Student: The target is a DUF3489 domain-containing protein from an unclassified Nitrobacter.

Target sequence: MVRASAEANKRANKQTKLLDLLRRPAGATIATLVEVSGWQQHSVRGFLAGVVRKRLGLELVSSLEADQRIYRIVAAKQA

Starting nanobody: EVQLVESGGGLVQAGGSLRLSCVASGIIPSNSAQAWYRQPPGNERDWVATILRETTYYADSVKGRFTVSRDNAKNTLYLQMNSLEPEDTATYYCWDLYSDIWGQGTLVTVSS

Structure prediction before any mutation:
Amino acid sequence: MVRASAEANKRANKQTKLLDLLRRPAGATIATLVEVSGWQQHSVRGFLAGVVRKRLGLELVSSLEADQRIYRIVAAKQA
Amino acid sequence: EVQLVESGGGLVQAGGSLRLSCVASGIIPSNSAQAWYRQPPGNERDWVATILRETTYYADSVKGRFTVSRDNAKNTLYLQMNSLEPEDTATYYCWDLYSDIWGQGTLVTVSS
Repeated sequence: MVRASAEANKRANKQTKLLDLLRRPAGATIATLVEVSGWQQHSVRGFLAGVVRKRLGLELVSSLEADQRIYRIVAAKQA
Repeated sequence: EVQLVESGGGLVQAGGSLRLSCVASGIIPSNSAQAWYRQPPGNERDWVATILRETTYYADSVKGRFTVSRDNAKNTLYLQMNSLEPEDTATYYCWDLYSDIWGQGTLVTVSS
């Protein structure tokens, strides 16, 4: 029986938390993603481009709301 | 440390079906996101499908024909491919977010 290590679960939890925030209708700002992950801003931006858009193939959009850039993953597209 | 091994590829006639498997040997967190990619001969690797928790996402080119699923108890990711077309010919790879590794690939050839 193979089990995830505590260290692996912590890292996956941070990445999944960011994905969960981005999947919410409210989305998230870069500042919120930085605060939740504890990562530097450049690492958060790298995650959005390299992981969310590229590796996961997800459609990540942003809009300007009350002078803040809000990022969101577009809802799942069923075929 | 962690390895991903794809299987289930082969030669199939257009209109046919195949189910690919990707088995992880090692520890992968159950909440990791996972994806399928494919690389047609002489071309770049293209995204096919993603599973994130219970939600699935698909490239437009496979809409309605492919279904991704996973069985966490078996550490296995699946891709059910129906109504296969010659353009689906490619080496199919799985990818795991946590480990950031790729499998070695399994070749799918769809003949007309």

Every structure and change in binding discussed here is predicted rather than measured.

Numbering each chain sequentially, what happens with the nanobody replacements R53F in CDR2 and L97M in CDR3?

Tutor: The pair is predicted to boost binding, and this variant becomes the current lead. R53 forms a salt bridge with target D20 but lies near the like charge of target R23. F53 instead packs against both, plus target T16. M97 keeps leucine's contact with target Q15 and also reaches the target's hydrophobic L19 and V51. Binder L52, T55 and Y57 lose their contacts with R23. Broader packing and less repulsion may outweigh those losses, though neither replacement can be credited alone.

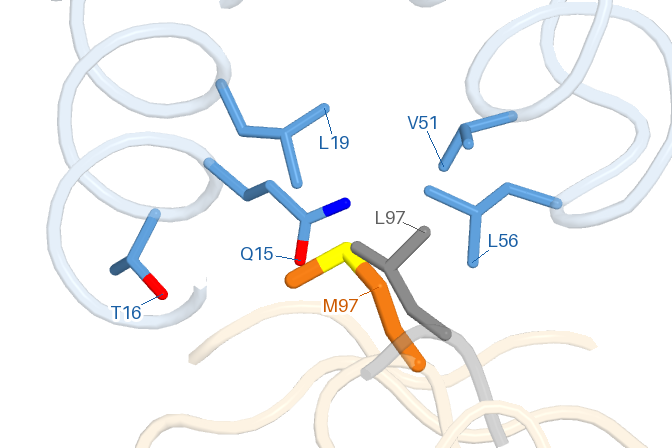
L97M is shown with the old side chain gray, the new one orange, and target residues including Q15, L19 and V51 blue. Here and below, any dashes link polar atoms that lie close in one sampled model; only those that persist from model to model count as bonds in the text.

Student: What about L52N in CDR2 together with Y98F in CDR3?

Tutor: That variant comes out far behind in the prediction. In the current lead, L52 rests against target L19 and Y98 against target A12; with both replaced, the nanobody cannot be placed reliably. A polar amide may be a poor partner for L19, but the two effects cannot be separated.

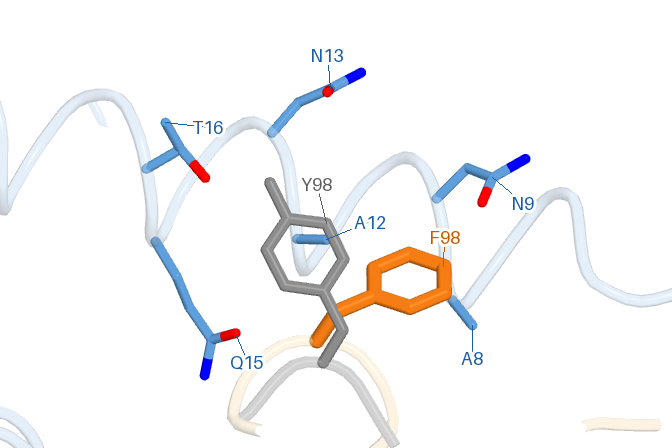
Y98F is shown with target residues including A8, N9 and A12.

Student: How does F53Y, which adds a hydroxyl to the ring, fare?

Tutor: Predicted binding is reduced. Tyrosine hydrogen-bonds to target D20 and packs against it, but gives up phenylalanine's packing with target T16 and R23. Binder L52 and T55 regain contact with R23, yet the ring's wider coverage seems to be worth more, so F53 stays.

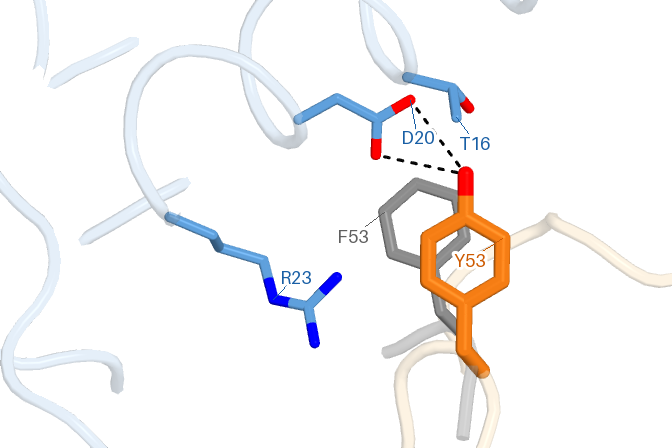
F53Y appears beside target T16, D20 and R23.

Student: And I27S, in CDR1?

Tutor: Predicted binding is essentially unchanged, and the current lead keeps I27. Neither isoleucine nor serine holds a lasting contact with the target here, which probably explains why trading a greasy side chain for a small polar one matters so little.

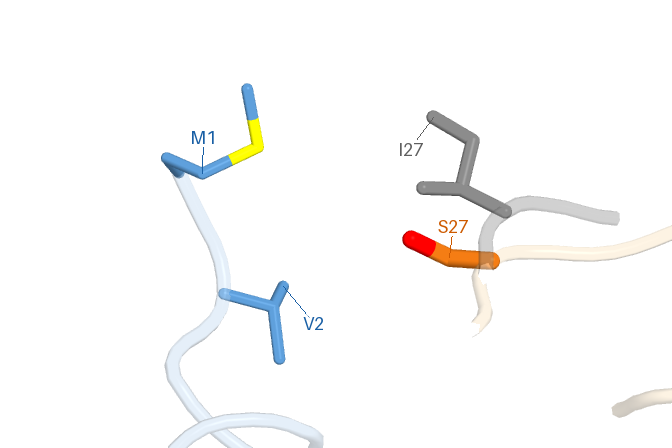
I27S is drawn with target M1 and V2.

Student: What does A35Y, at the end of CDR1, do?

Tutor: It makes the nanobody much less likely to bind, by the model. Alanine only grazes target R55, and with tyrosine no dependable complex emerges. I infer that there is too little room for a large ring.

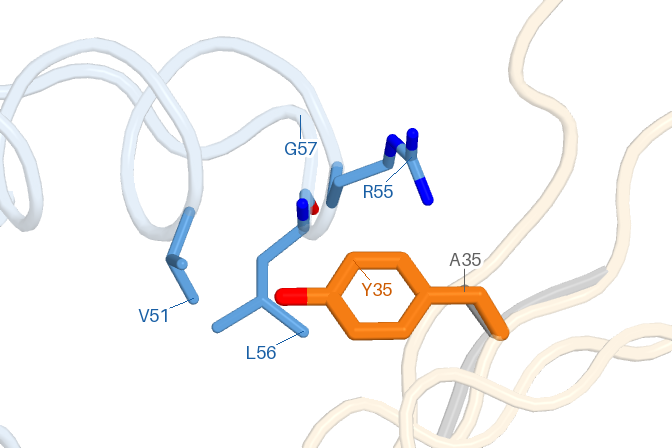
A35Y, overlaid on the current lead's pose, is shown with target V51, R55, L56 and G57.

Student: What happens with L52Q?

Tutor: It is predicted to diminish binding sharply. Leucine makes a hydrophobic contact with target L19, whereas the glutamine variant has no trustworthy placement. This single replacement suggests that the site dislikes a polar amide, and that L52N may have contributed to the earlier drop.

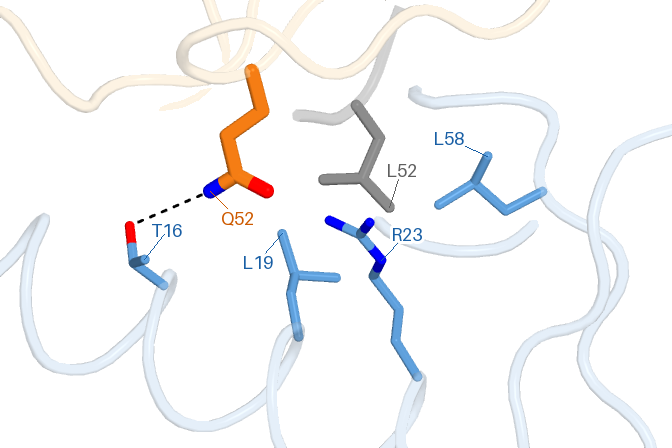
L52Q is shown among target T16, L19, R23 and L58.

Student: How about combining A35S and F53M?

Tutor: Together they fall far behind in the prediction. Serine turns alanine's faint contact with target R55 into a hydrogen bond to its backbone, and binder L52 and T55 pick up target R23. Methionine, however, only brushes target T16 and R23, where phenylalanine packs against both and D20. Losing the ring is a plausible cause, though serine may carry its own cost.

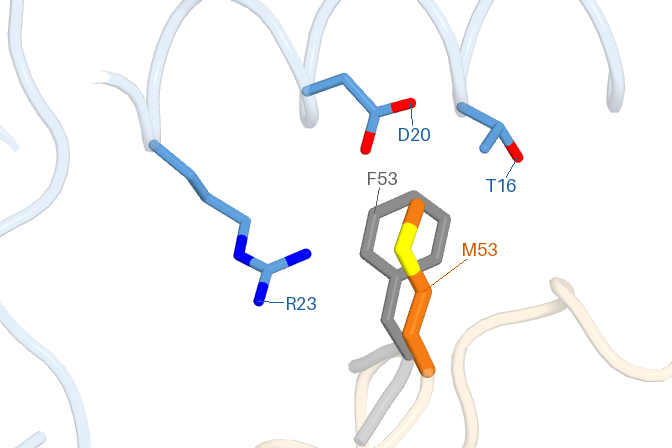
F53M appears with target T16, D20 and R23.

Student: And A35Y paired with D100L in CDR3?

Tutor: Predicted binding is greatly reduced, and the model finds no convincing arrangement for the complex. Leucine cannot form the salt bridge that binder D100 makes with target R55, and tyrosine again replaces a small residue beside that arginine. Since A35Y alone is so damaging, this says little about D100L itself.

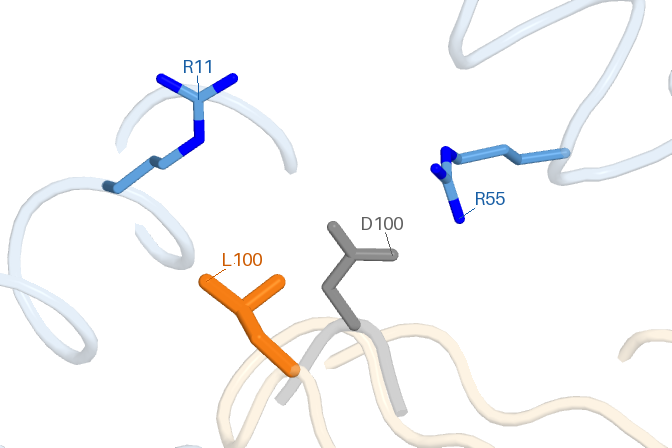
D100L is drawn with target R11 and R55.

Student: What comes of S30N, in CDR1?

Tutor: It comes out ahead in the prediction and joins the current lead. Serine has no stable contact, while asparagine hydrogen-bonds to N13 and T16 on a target helix. Its longer side chain can both donate and accept hydrogen bonds, which likely suits these polar partners. Nearby, binder S32 gains a hydrogen bond to T16 as binder N31 stops packing there, and binder L52 regains target R23.

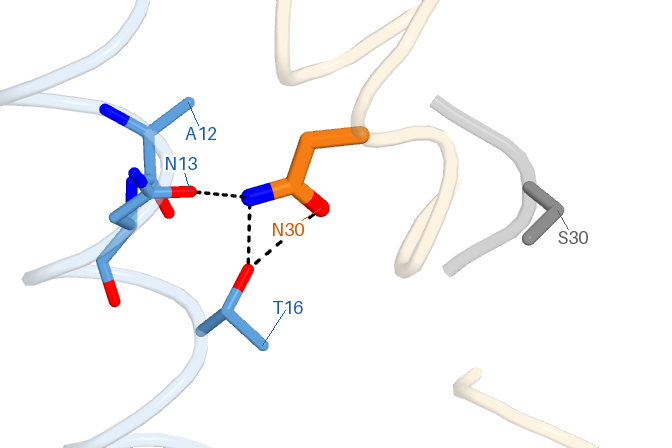
S30N is shown with target A12, N13 and T16, with the previous binder overlaid on the new pose.

Student: What about Y98A, in CDR3?

Tutor: Predicted binding is improved, so A98 is carried forward too. In the design with N30, tyrosine hydrogen-bonds to target N9 and packs against N9 and A12; alanine merely skims target A12 and Q15. The contacts do not explain the gain, but they show that a side chain can touch the target and still be dispensable.

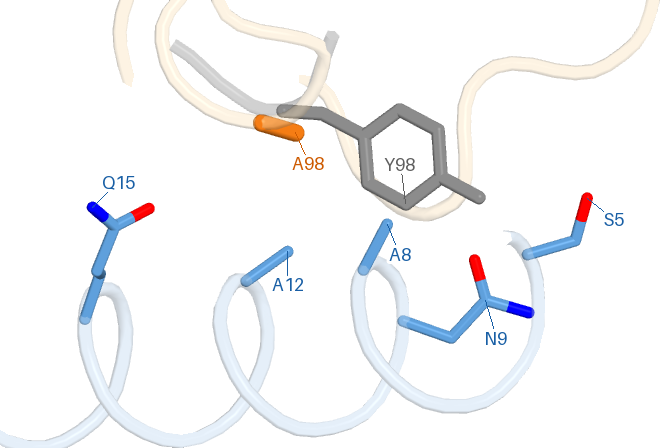
Y98A appears with target residues including N9, A12 and Q15.

Student: How do L52M and F53I do together in CDR2?

Tutor: By the model, this variant is far less likely to bind. Methionine keeps leucine's contact with target L19 but loses target R23. F53 now packs against target T16, L19, D20 and R23, and isoleucine holds none of them. Binder N30 and S32 also lose hydrogen bonds, while binder I27 and N31 find new contacts. Hydrophobicity alone seems insufficient without the matching shape, although the blame cannot be divided.

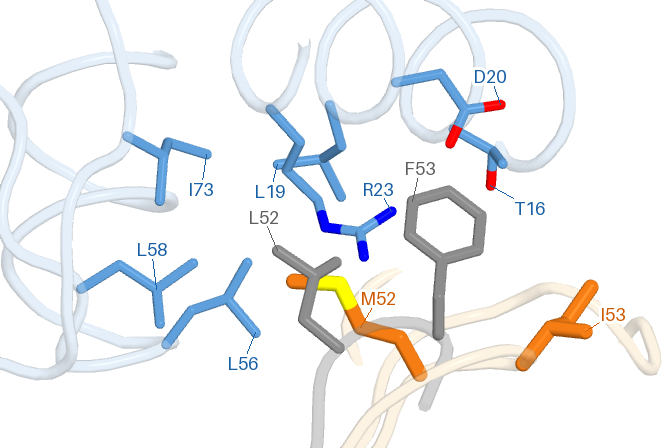
L52M and F53I are shown with target residues including T16, L19, D20 and R23.

Student: What is the effect of A33G, in CDR1?

Tutor: It is predicted to diminish binding greatly. Alanine's methyl group sits against target L56, which glycine hardly reaches. Removing it probably leaves a hydrophobic gap, and glycine may also loosen the backbone.

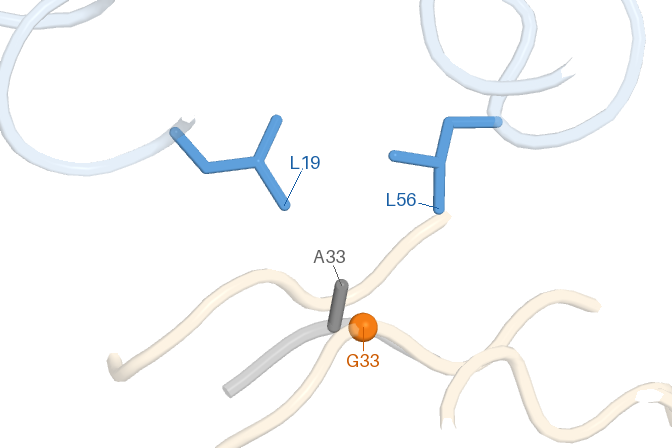
A33G is drawn beside target L19 and L56.

Student: And S32A, next door?

Tutor: The prediction is about level, so S32 stays. Alanine loses serine's hydrogen bond to target T16 but still packs against it, and binder N30 adds packing there. Either that bond contributes little or the new contact makes up for it.

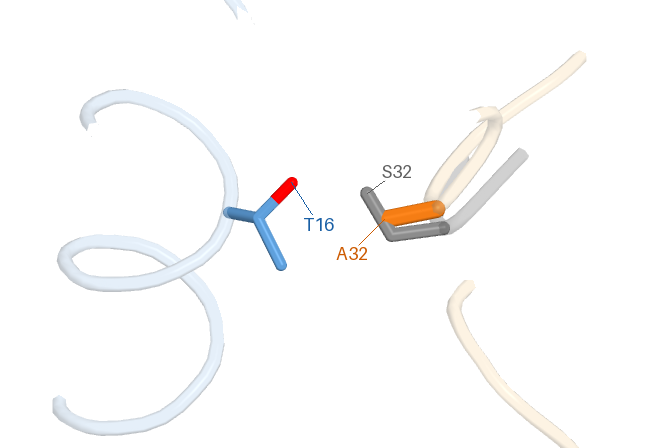
S32A is shown with target T16.

Student: What does a positive charge do, with F53K?

Tutor: That variant comes out behind in the prediction. Lysine forms a salt bridge with target D20 but gives up the ring's packing along the helix. Hydrogen bonds to target N13 and T16 shift from binder N30 and S32 to N31, and binder T55 gains one to target R23. The charge pair apparently cannot repay the lost packing.

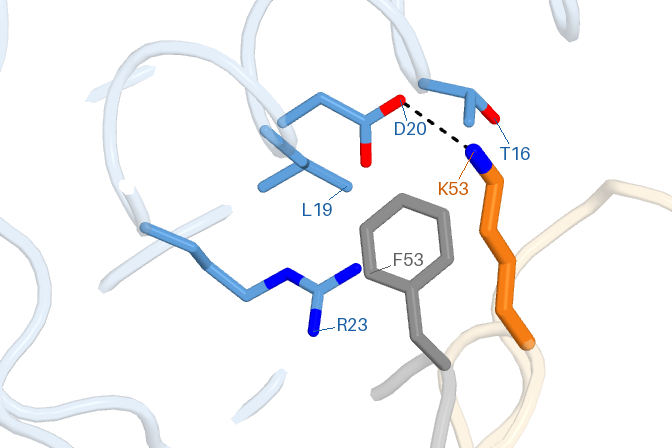
F53K appears among target T16, L19, D20 and R23.

Student: How does A35Y fare now that the current lead carries N30 and A98?

Tutor: Predicted binding is again greatly reduced. Alanine still makes only glancing contact with target R55, and the tyrosine variant still cannot be positioned with confidence. That fits a local shortage of space which changes elsewhere do not relieve.

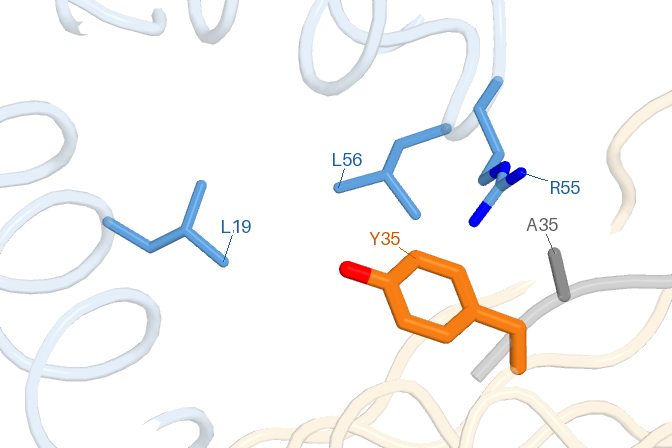
A35Y is drawn with target L19, R55 and L56.

Student: And F53L?

Tutor: It lands far behind in the prediction. Leucine only grazes target T16, D20 and R23 and misses L19, all of which phenylalanine packs against. The CDR1 hydrogen bonds again move to binder N31, and binder P29 meets target A8. With just one replacement involved, this is good evidence that the site favors a broad, flat ring over a branched hydrophobic group.

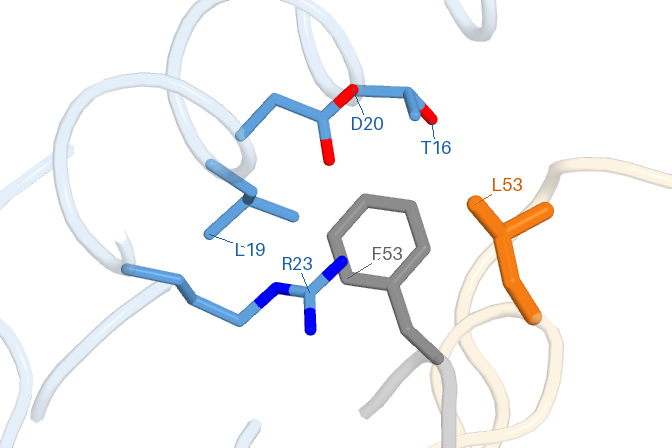
F53L is shown beside target T16, L19, D20 and R23.

Student: What about Y57H, further along CDR2?

Tutor: Predicted binding stays much the same, and the current lead retains Y57. Histidine preserves the packing with target L58 and A76 but loses target I73, while binder E54 gains a salt bridge with target R23. The smaller ring may be enough, or the gain and loss may cancel.

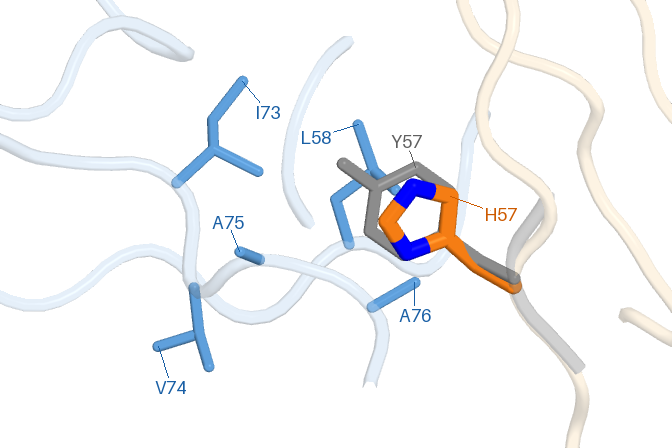
Y57H appears with target residues including L58, I73 and A76.

Student: What happens with N30R in CDR1 plus F53Q in CDR2?

Tutor: The pair is less likely to bind, by the model. Asparagine hydrogen-bonds to target N13, T16 and the backbone of A12, whereas arginine finds no consistent partner. Glutamine exchanges the ring's packing for a hydrogen bond to target R23. Binder S32 also lets go of T16, although binder P29 and N31 gain contacts. Either replacement, or both, could account for the decline.

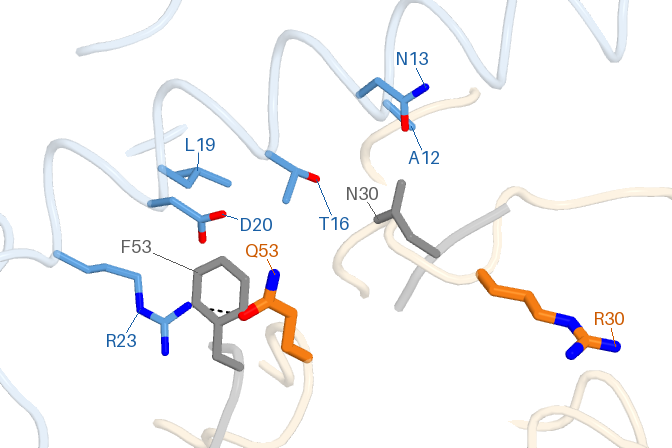
N30R and F53Q are shown with target A12, N13, T16, L19, D20 and R23.

Student: Which design is best overall?

Tutor: The one carrying S30N, R53F, L97M and Y98A. It comes out far ahead of the starting nanobody in the prediction, and its interface is modelled with confidence.

Its sequence is: EVQLVESGGGLVQAGGSLRLSCVASGIIPNNSAQAWYRQPPGNERDWVATILFETTYYADSVKGRFTVSRDNAKNTLYLQMNSLEPEDTATYYCWDMASDIWGQGTLVTVSS

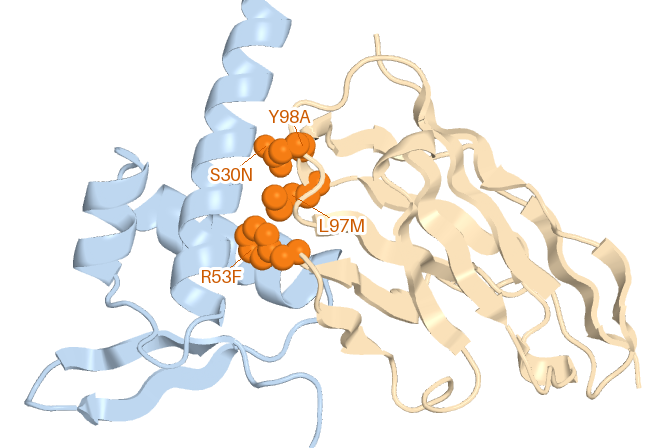
The whole complex is shown with the target pale blue, the binder pale orange, and the side chains from S30N, R53F, L97M and Y98A as orange spheres.

Student: So what does this target want from a binder?

Tutor: The predictions favor close hydrophobic packing on the target helix around L19, with phenylalanine at binder position 53 and leucine at 52. Methionine at 97 reaches the same area, though its benefit is never isolated. For the target's polar N13 and T16, they favor asparagine at binder position 30. Alanine is preferred at binder positions 33, 35 and 98.

Target R55 and L56 form another center of contact. Binder Y37, W47 and T50 hydrogen-bond to the backbone there, W95 and W102 pack against R55, and D100 pairs with its charge. None of these is replaced alone, so their importance is inferred from the modelled structure.

The predictions argue against a polar amide at binder position 52, glycine at 33, tyrosine at 35, and trading F53 for an aliphatic side chain, a hydrogen bond or a salt bridge. They leave some freedom at binder positions 27, 32 and 57.